A binder at this site has to cover exposed aliphatic and aromatic side chains on a largely helical surface while accommodating the arginines and glutamates among them. The surface belongs to a RelE/ParE family toxin from a type II toxin-antitoxin system of a Gammaproteobacteria bacterium, and the binder is a 126-residue nanobody. All structures and binding effects here are computed predictions, not experimental findings.

Target sequence: MVVRPSTIPRSVLGPAVWHPRAANLRANSVALRWTQSAYGDLRRLYDFLEPVNPGAAIRAVRLIVNRIERIPPQPRLGERLPRFGPREVRRVLVAKYEIRYELTDSDVVVLRIFHAREDR

Starting nanobody: QVQLVESGGGLVQAGGSLRLSCAASGRTSSLKSMGWFRQAQGKEREFVATIRLSSGRTYYTNSVKGRFTISRDDATNTVYLQMNSLKPEDTAIYYCAAVHFEPRSGYGNFLLYHYWGQGTQVTVSS

Folding the sequences together gives this model.
Amino acid sequence: MVVRPSTIPRSVLGPAVWHPRAANLRANSVALRWTQSAYGDLRRLYDFLEPVNPGAAIRAVRLIVNRIERIPPQPRLGERLPRFGPREVRRVLVAKYEIRYELTDSDVVVLRIFHAREDR
Amino acid sequence: QVQLVESGGGLVQAGGSLRLSCAASGRTSSLKSMGWFRQAQGKEREFVATIRLSSGRTYYTNSVKGRFTISRDDATNTVYLQMNSLKPEDTAIYYCAAVHFEPRSGYGNFLLYHYWGQGTQVTVSS
Repeated sequence: MVVRPSTIPRSVLGPAVWHPRAANLRANSVALRWTQSAYGDLRRLYDFLEPVNPGAAIRAVRLIVNRIERIPPQPRLGERLPRFGPREVRRVLVAKYEIRYELTDSDVVVLRIFHAREDR
Repeated sequence: QVQLVESGGGLVQAGGSLRLSCAASGRTSSLKSMGWFRQAQGKEREFVATIRLSSGRTYYTNSVKGRFTISRDDATNTVYLQMNSLKPEDTAIYYCAAVHFEPRSGYGNFLLYHYWGQGTQVTVSS
């Protein structure tokens, strides 16, 4: 049975109820997932800021997570990175951070989170 | 900085109950989620339960649903794990964890949580 996701972002449903092929009600909804590398990146970015400015570290993590959770409703607003070939890999920027993600048929997959190389 | 201190672990017979506590101190007003993980000998740390501090919404791993209940006391910055109908496979070190945001997904991944307690041993004998 093929069931398509609803228009509600999959991140609201979380991993505990995630079943993209069993409960799809609307064709354009996508689930949000993170790689282990993406989780590790978030932790490293927090750990870098926390000793210097704990308030800034908390704000940065919240800003990054909030931006990530707004990707699934409009998954193609990020800039496509064509060097990844047939994979649809895109990026969005928030403050001095780059969030790199892949869009598949059913998922937005957060791949990496970087501190931007350039301050502009 | 946030410090987490667990208590309430111990030895209990199968079918028994135990209540774990996790007291948070320090910069606790910025915490948004707290939860419990466990680690059995020779295994990776696994998710047990989490609670969103803003709404009280809870999430559980499947193996503990209906047996374990996570709850909180906002006045004391304490989160509890009530463990009923304990089984030998629940034997593990139980860790309290906390984070400054409310994850919509990935809340079961231990890399997401920044603060950890020292752990409290729960041993369930058959």

Numbering is sequential along each chain, with no antibody scheme. Each variant is built on the parent sequence, meaning the best design so far, and is compared with it.

Arg104→Ser shortens a CDR3 residue that lies against target Glu69 and shares a backbone hydrogen bond with it. When it is introduced, the predicted complex is about as tight as before, and the parent sequence stays. In a shifted pose, serine keeps the backbone bond and adds another hydrogen bond to Glu69, perhaps offsetting the lost packing.

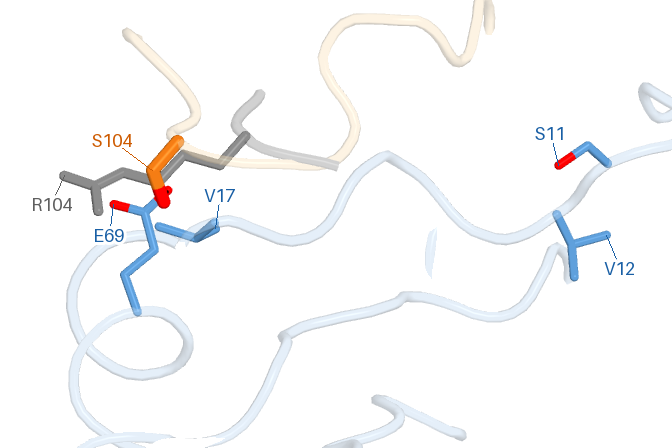
Arg104→Ser near target Glu69, with the old side chain gray, the new one orange and target residues blue. Each close-up shows one of several predicted models, with close polar atoms joined by dashes; some don't hold up in repeat predictions, and the text doesn't count them.

Leu111→Ser replaces a CDR3 leucine resting on target Tyr39. Predicted binding after this mutation is greatly reduced. No reliable pose emerges, and serine is probably too short to cover the tyrosine ring.

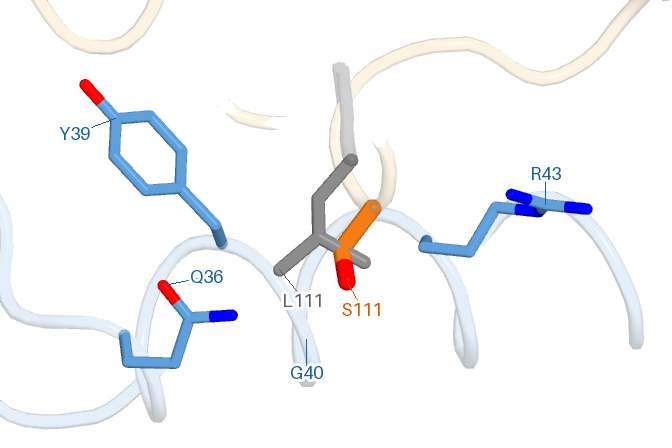
Leu111→Ser near target Gln36, Tyr39 and Arg43.

Tyr113→Asn alters a CDR3 residue with a backbone hydrogen bond to target Arg43. In summary, it is a large predicted setback. The pose is uncertain, and a backbone contact does not explain why this side chain should matter.

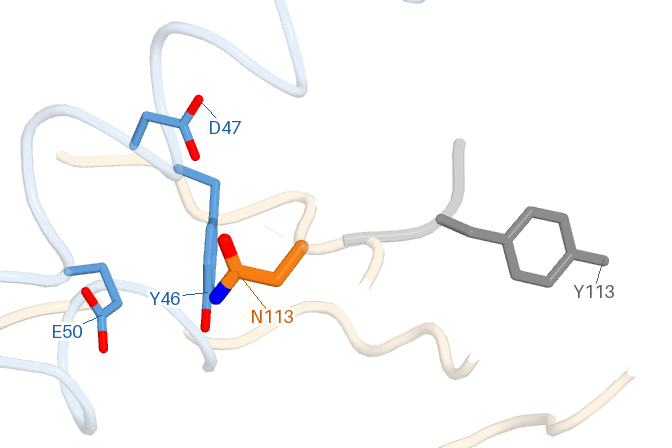
Tyr113→Asn overlaid on the parent pose, near target Tyr46, Asp47 and Glu50.

Arg27→Leu/Phe101→Trp/Ser105→Ala spans two loops. In CDR1, Arg27 grazes target Pro54, Gly55 and Ile58. In CDR3, Phe101 sits on target Leu42, Val61 and Val65, while Ser105 brushes target Leu32, Trp34, Tyr39 and Glu69. With these mutations, the modelled complex is weaker. It has no dependable pose; tryptophan may crowd the aliphatic patch, but its effect is not isolated.

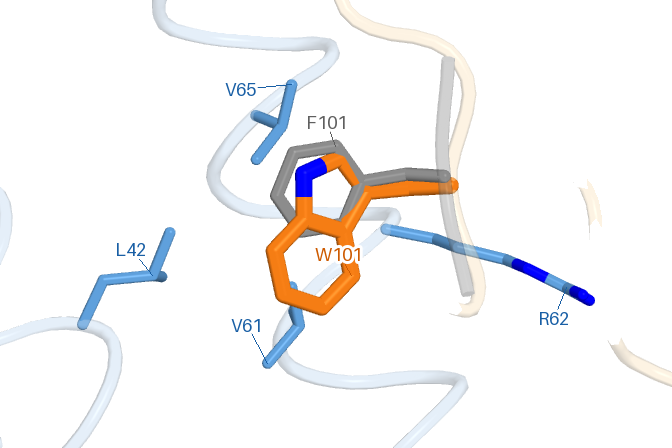
Phe101→Trp near target Leu42, Val61 and Val65.

Arg104→Asn/Leu112→Met/Tyr115→Trp changes CDR3 residues that respectively contact target Glu69, lean on target Tyr39 and hydrogen-bond to target Tyr46. Computed binding afterwards is much reduced. Without a trustworthy structure, the loss cannot be traced to any one contact.

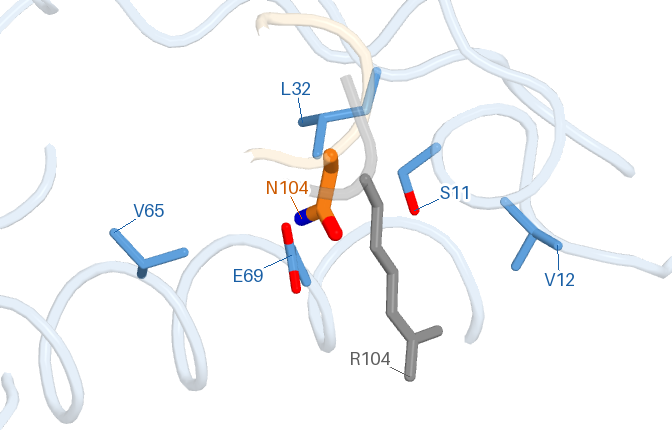
Arg104→Asn overlaid on the parent pose, near target Leu32, Val65 and Glu69.

Asn109→Thr affects a CDR3 residue that hydrogen-bonds to target Gln36 and lies against target Tyr39. The prediction amounts to a major setback. The new contacts are unresolved, but threonine's shorter, branched shape may fit poorly beside that tyrosine.

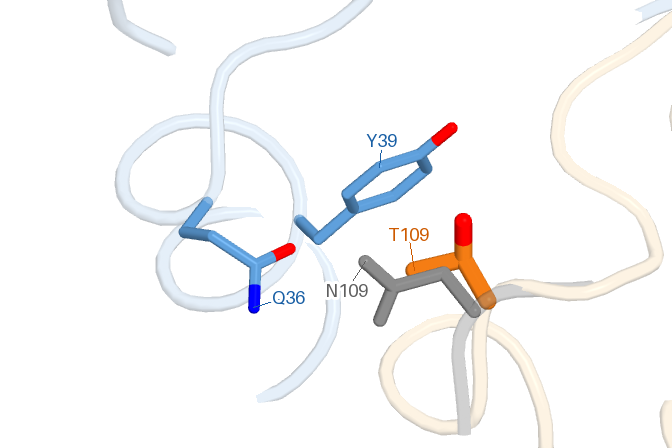
Asn109→Thr overlaid on the parent pose, near target Gln36 and Tyr39.

Arg104→Ser/Asn109→Tyr/Phe110→Lys changes the binder's contacts with target Glu69, Gln36 and Tyr39, plus a phenylalanine that skims target Arg43. When the three are introduced, the predicted complex is far weaker and has no settled pose. Since Arg104→Ser alone is neutral, the cause probably lies with one or both of the others.

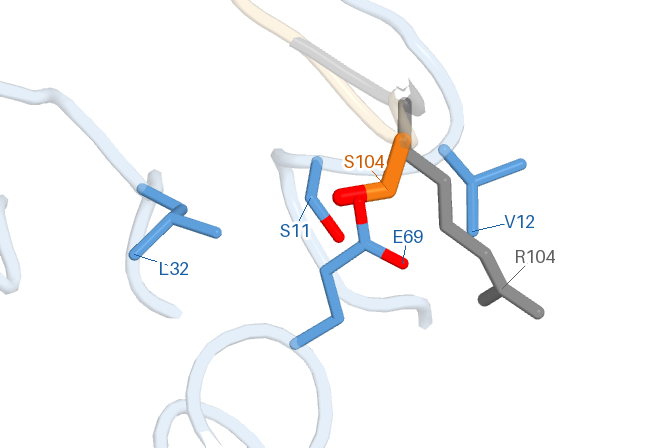
Arg104→Ser overlaid on the parent pose, near target Leu32 and Glu69.

His114→Ile exchanges a CDR3 ring lying against target Tyr46 for a branched aliphatic group. Binding after the mutation is expected to fall sharply. The nanobody cannot be placed reliably; a flat ring may suit this position in a way that hydrophobicity alone does not.

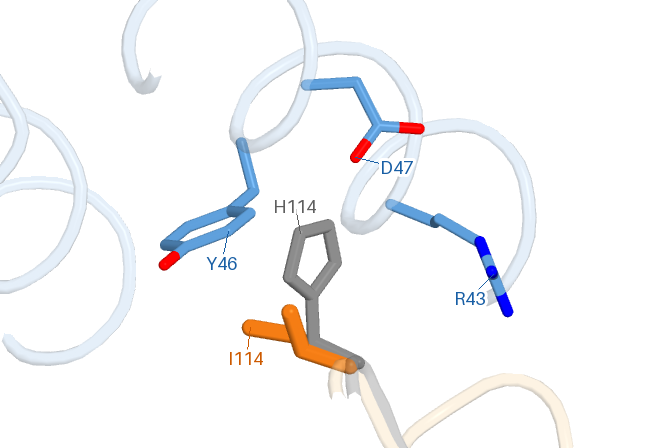
His114→Ile overlaid on the parent pose, near target Arg43 and Tyr46.

Arg27→Ile/Lys32→Ile/Phe101→Trp alters the light contact around target Pro54, a CDR1 lysine pressed against the like-charged target Arg62, and the phenylalanine on the aliphatic patch. Overall, this is a large computed setback, with no clear pose. Any relief of charge repulsion appears to be outweighed, possibly by lost lysine packing or tryptophan's bulk.

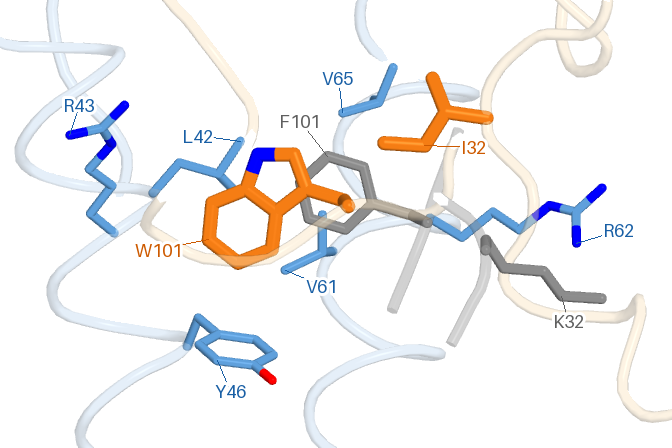
Lys32→Ile/Phe101→Trp near target Leu42, Val61, Arg62 and Val65.

Arg27→Tyr/His114→Phe/Tyr115→His replaces the arginine grazing target Pro54 and Ile58, along with two neighbours of target Tyr46, one packed against it and one hydrogen-bonded. With these mutations, the predicted complex is far tighter, and this variant becomes the parent sequence.

In a shifted pose, Phe114 contacts target Leu42, Arg43, Tyr46 and Val61, with a backbone hydrogen bond to Arg43. Tyr27 rests on target Pro54 and Ile58, and His115 on target Tyr46, while binder Asn109 loses its bond to target Gln36. Broader burial of the ring at 114 is a plausible explanation, although the three mutations are not separated.

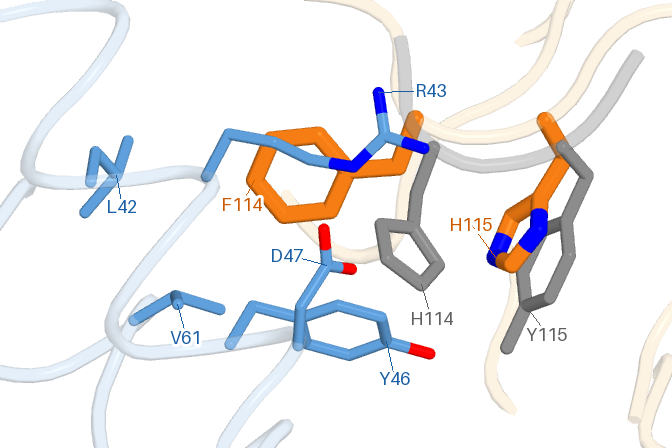
His114→Phe/Tyr115→His near target Leu42, Arg43, Tyr46 and Val61.

Gly106→Asn adds a side chain at a CDR3 position with no consistent target contact. Predicted binding afterwards is improved, and the mutation is carried forward. Asn106 hydrogen-bonds to target Tyr39 as the pose moves, and binder Arg104 loses its backbone bond to target Glu69. The gain may come from the new bond or from a less flexible loop.

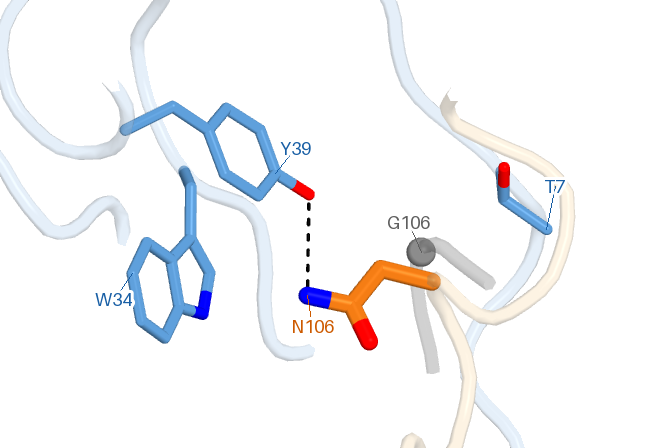
Gly106→Asn near target Trp34 and Tyr39.

Phe101→Val puts a smaller hydrophobe where the ring meets target Leu42, Val61 and Val65. The modelled result is a large setback. Valine touches target Val61, Arg62 and Val65 but misses Leu42. The pose shifts, and the binder loses Lys32's packing against target Arg62, Leu111's against target Gln36, and Phe114's backbone bond to target Arg43. Phenylalanine's reach thus seems to help seat the wider interface.

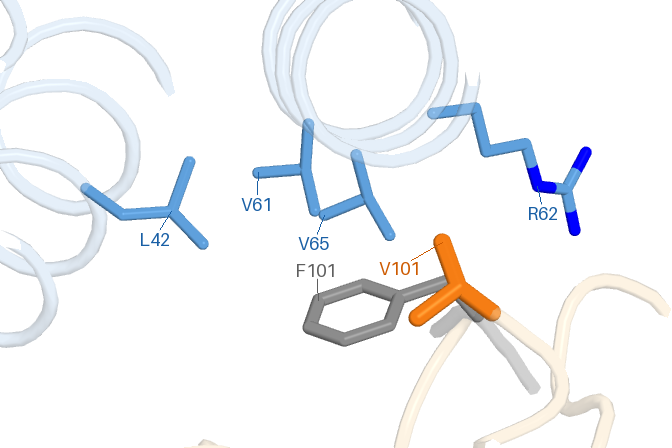
Phe101→Val near target Leu42, Val61, Arg62 and Val65.

Tyr27→Arg/Glu102→Ser/Leu111→Arg changes a tyrosine on target Pro54, a CDR3 glutamate without a steady partner, and the leucine against target Gln36 and Tyr39. When these are introduced, the computed complex is tighter, and the variant becomes the parent sequence.

Arg111 keeps both packing contacts and adds a hydrogen bond to target Gln36, as a long side chain with a polar tip can. Arg27 still meets target Pro54, and Ser102 grazes target Glu69, where removing a negative charge may help. The pose adjusts: binder Arg104 regains its backbone bond to target Glu69, Leu112 reaches target Trp34, and Asn106 loses its bond to target Tyr39. No single mutation can claim the gain.

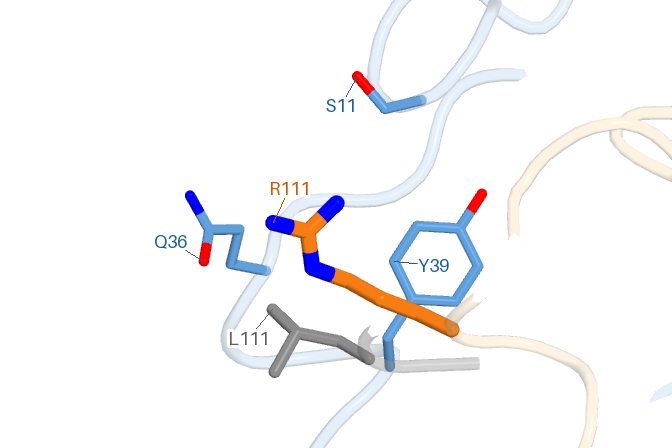
Leu111→Arg near target Gln36 and Tyr39.

Ser105→Asp/Arg111→Thr/Tyr113→Leu replaces a serine skimming target Trp18, Leu32 and Glu69, the arginine on target Gln36 and Tyr39, and a tyrosine now just brushing target Arg43. Expected binding afterwards is greatly reduced, and the pose is undetermined. Aspartate may repel target Glu69 and threonine may lack reach, though losing the tyrosine could also contribute.

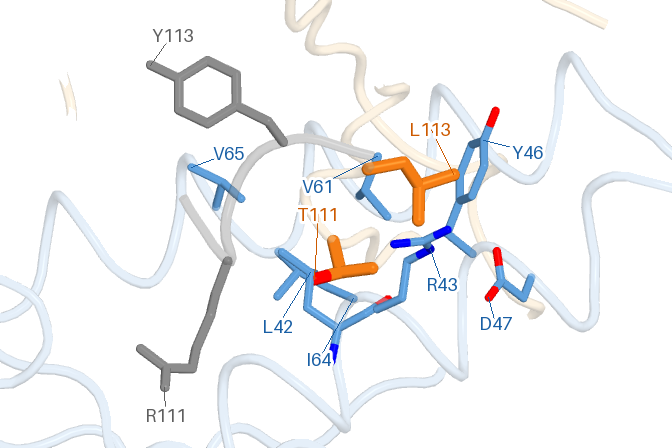
Arg111→Thr/Tyr113→Leu overlaid on the parent pose, with target Leu42, Arg43 and Tyr46.

Lys32→Ala/Arg104→Lys/Asn106→Gly alters the residues lying against target Arg62 and Glu69, plus an asparagine lightly touching target Gly14, Leu32, Trp34 and Tyr39. In sum, it is a severe predicted setback, without a credible pose. Undoing the earlier gain at 106 and removing packing at 32 are both possible causes.

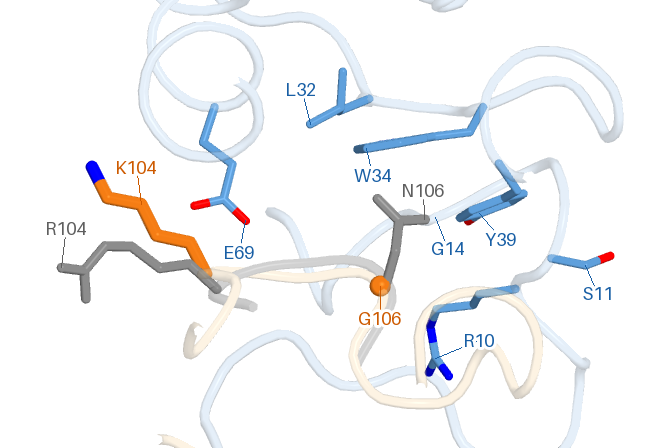
Arg104→Lys/Asn106→Gly overlaid on the parent pose, near target Trp34, Tyr39 and Glu69.

Phe101→Leu/Tyr107→Thr/Tyr113→Ala exchanges three CDR3 aromatics: the first sits on the target's aliphatic patch, the second has no stable target contact, and the third grazes target Arg43. With these mutations, the modelled complex is far weaker. Its geometry is uncertain, but leucine may underfill the patch, and the tyrosines may support the loop's shape.

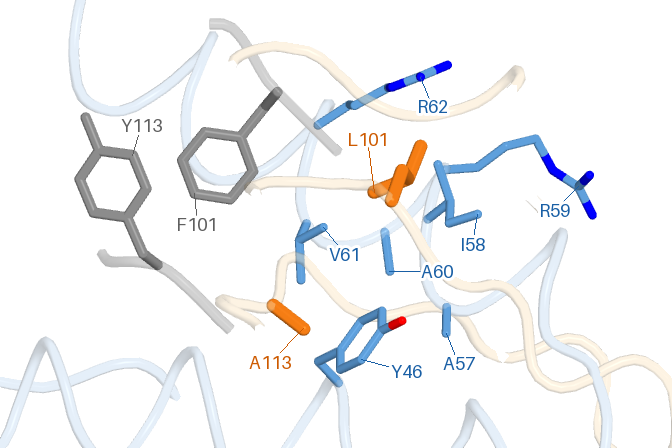
Phe101→Leu/Tyr113→Ala overlaid on the parent pose, with target Tyr46, Ile58 and Val61.

Asn106→Tyr/Tyr107→Trp/Asn109→Leu changes the asparagine skimming target Leu32 and Trp34, its neighbour with no steady contact, and the asparagine against target Tyr39. Predicted binding afterwards is much reduced. In a shifted pose, Tyr106 settles on target Leu32 and Trp34, Trp107 still finds no lasting partner, and Leu109 scarcely reaches target Tyr39. The added packing apparently cannot make up for a looser contact at 109 or an altered loop.

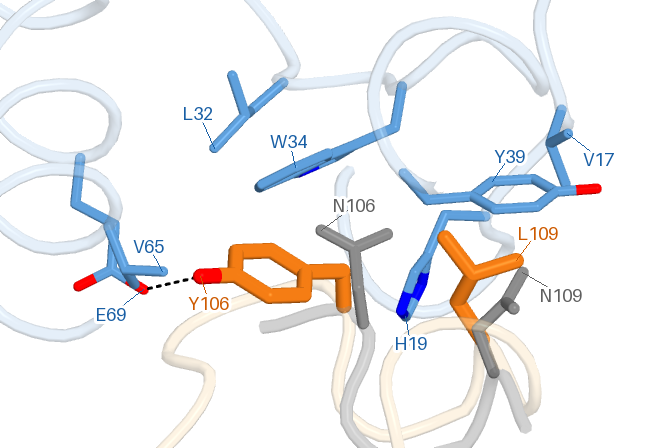
Asn106→Tyr/Asn109→Leu near target Leu32, Trp34 and Tyr39.

The best design overall carries Glu102→Ser/Gly106→Asn/Leu111→Arg/His114→Phe/Tyr115→His, with position 27 back to arginine. It is predicted to bind far better than the starting nanobody, and its interface is modelled with confidence.

Final nanobody: QVQLVESGGGLVQAGGSLRLSCAASGRTSSLKSMGWFRQAQGKEREFVATIRLSSGRTYYTNSVKGRFTISRDDATNTVYLQMNSLKPEDTAIYYCAAVHFSPRSNYGNFRLYFHWGQGTQVTVSS

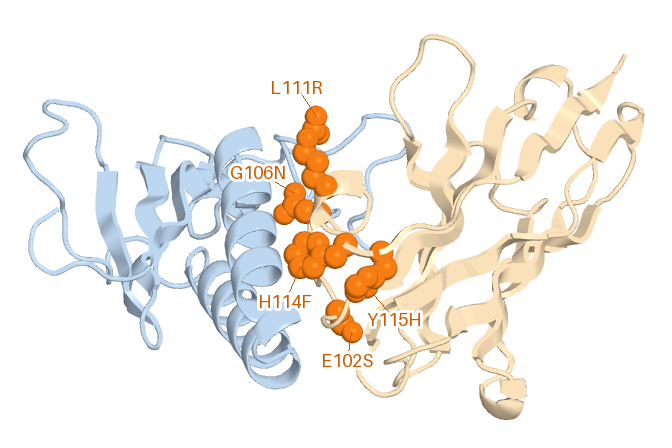
The whole final complex, with the target pale blue, the binder pale orange and side chains that differ from the start as orange spheres.

The predictions favor an interface carried by CDR3 rings. Phenylalanines at binder positions 101 and 114 together cover target Leu42, Tyr46, Val61 and Val65. His100 hydrogen-bonds to target Tyr46 and contacts target Ile58, and His115 lies against the same tyrosine. Around target Tyr39, the favored binder residues are asparagine at 106 and 109, leucine at 112, and a long side chain at 111, where arginine can also bond to target Gln36. At the margins, binder position 104 meets target Glu69 and accepts arginine or serine, at least in the starting design, while CDR1 contacts target Pro54 and Arg62.

The same predictions argue against valine at 101, threonine at 109, serine at 111 and isoleucine at 114, and against replacing Tyr113 despite its sparse contacts. Tryptophan or leucine at 101 and removal of Lys32 also look unfavorable, although that evidence comes only from combined mutations.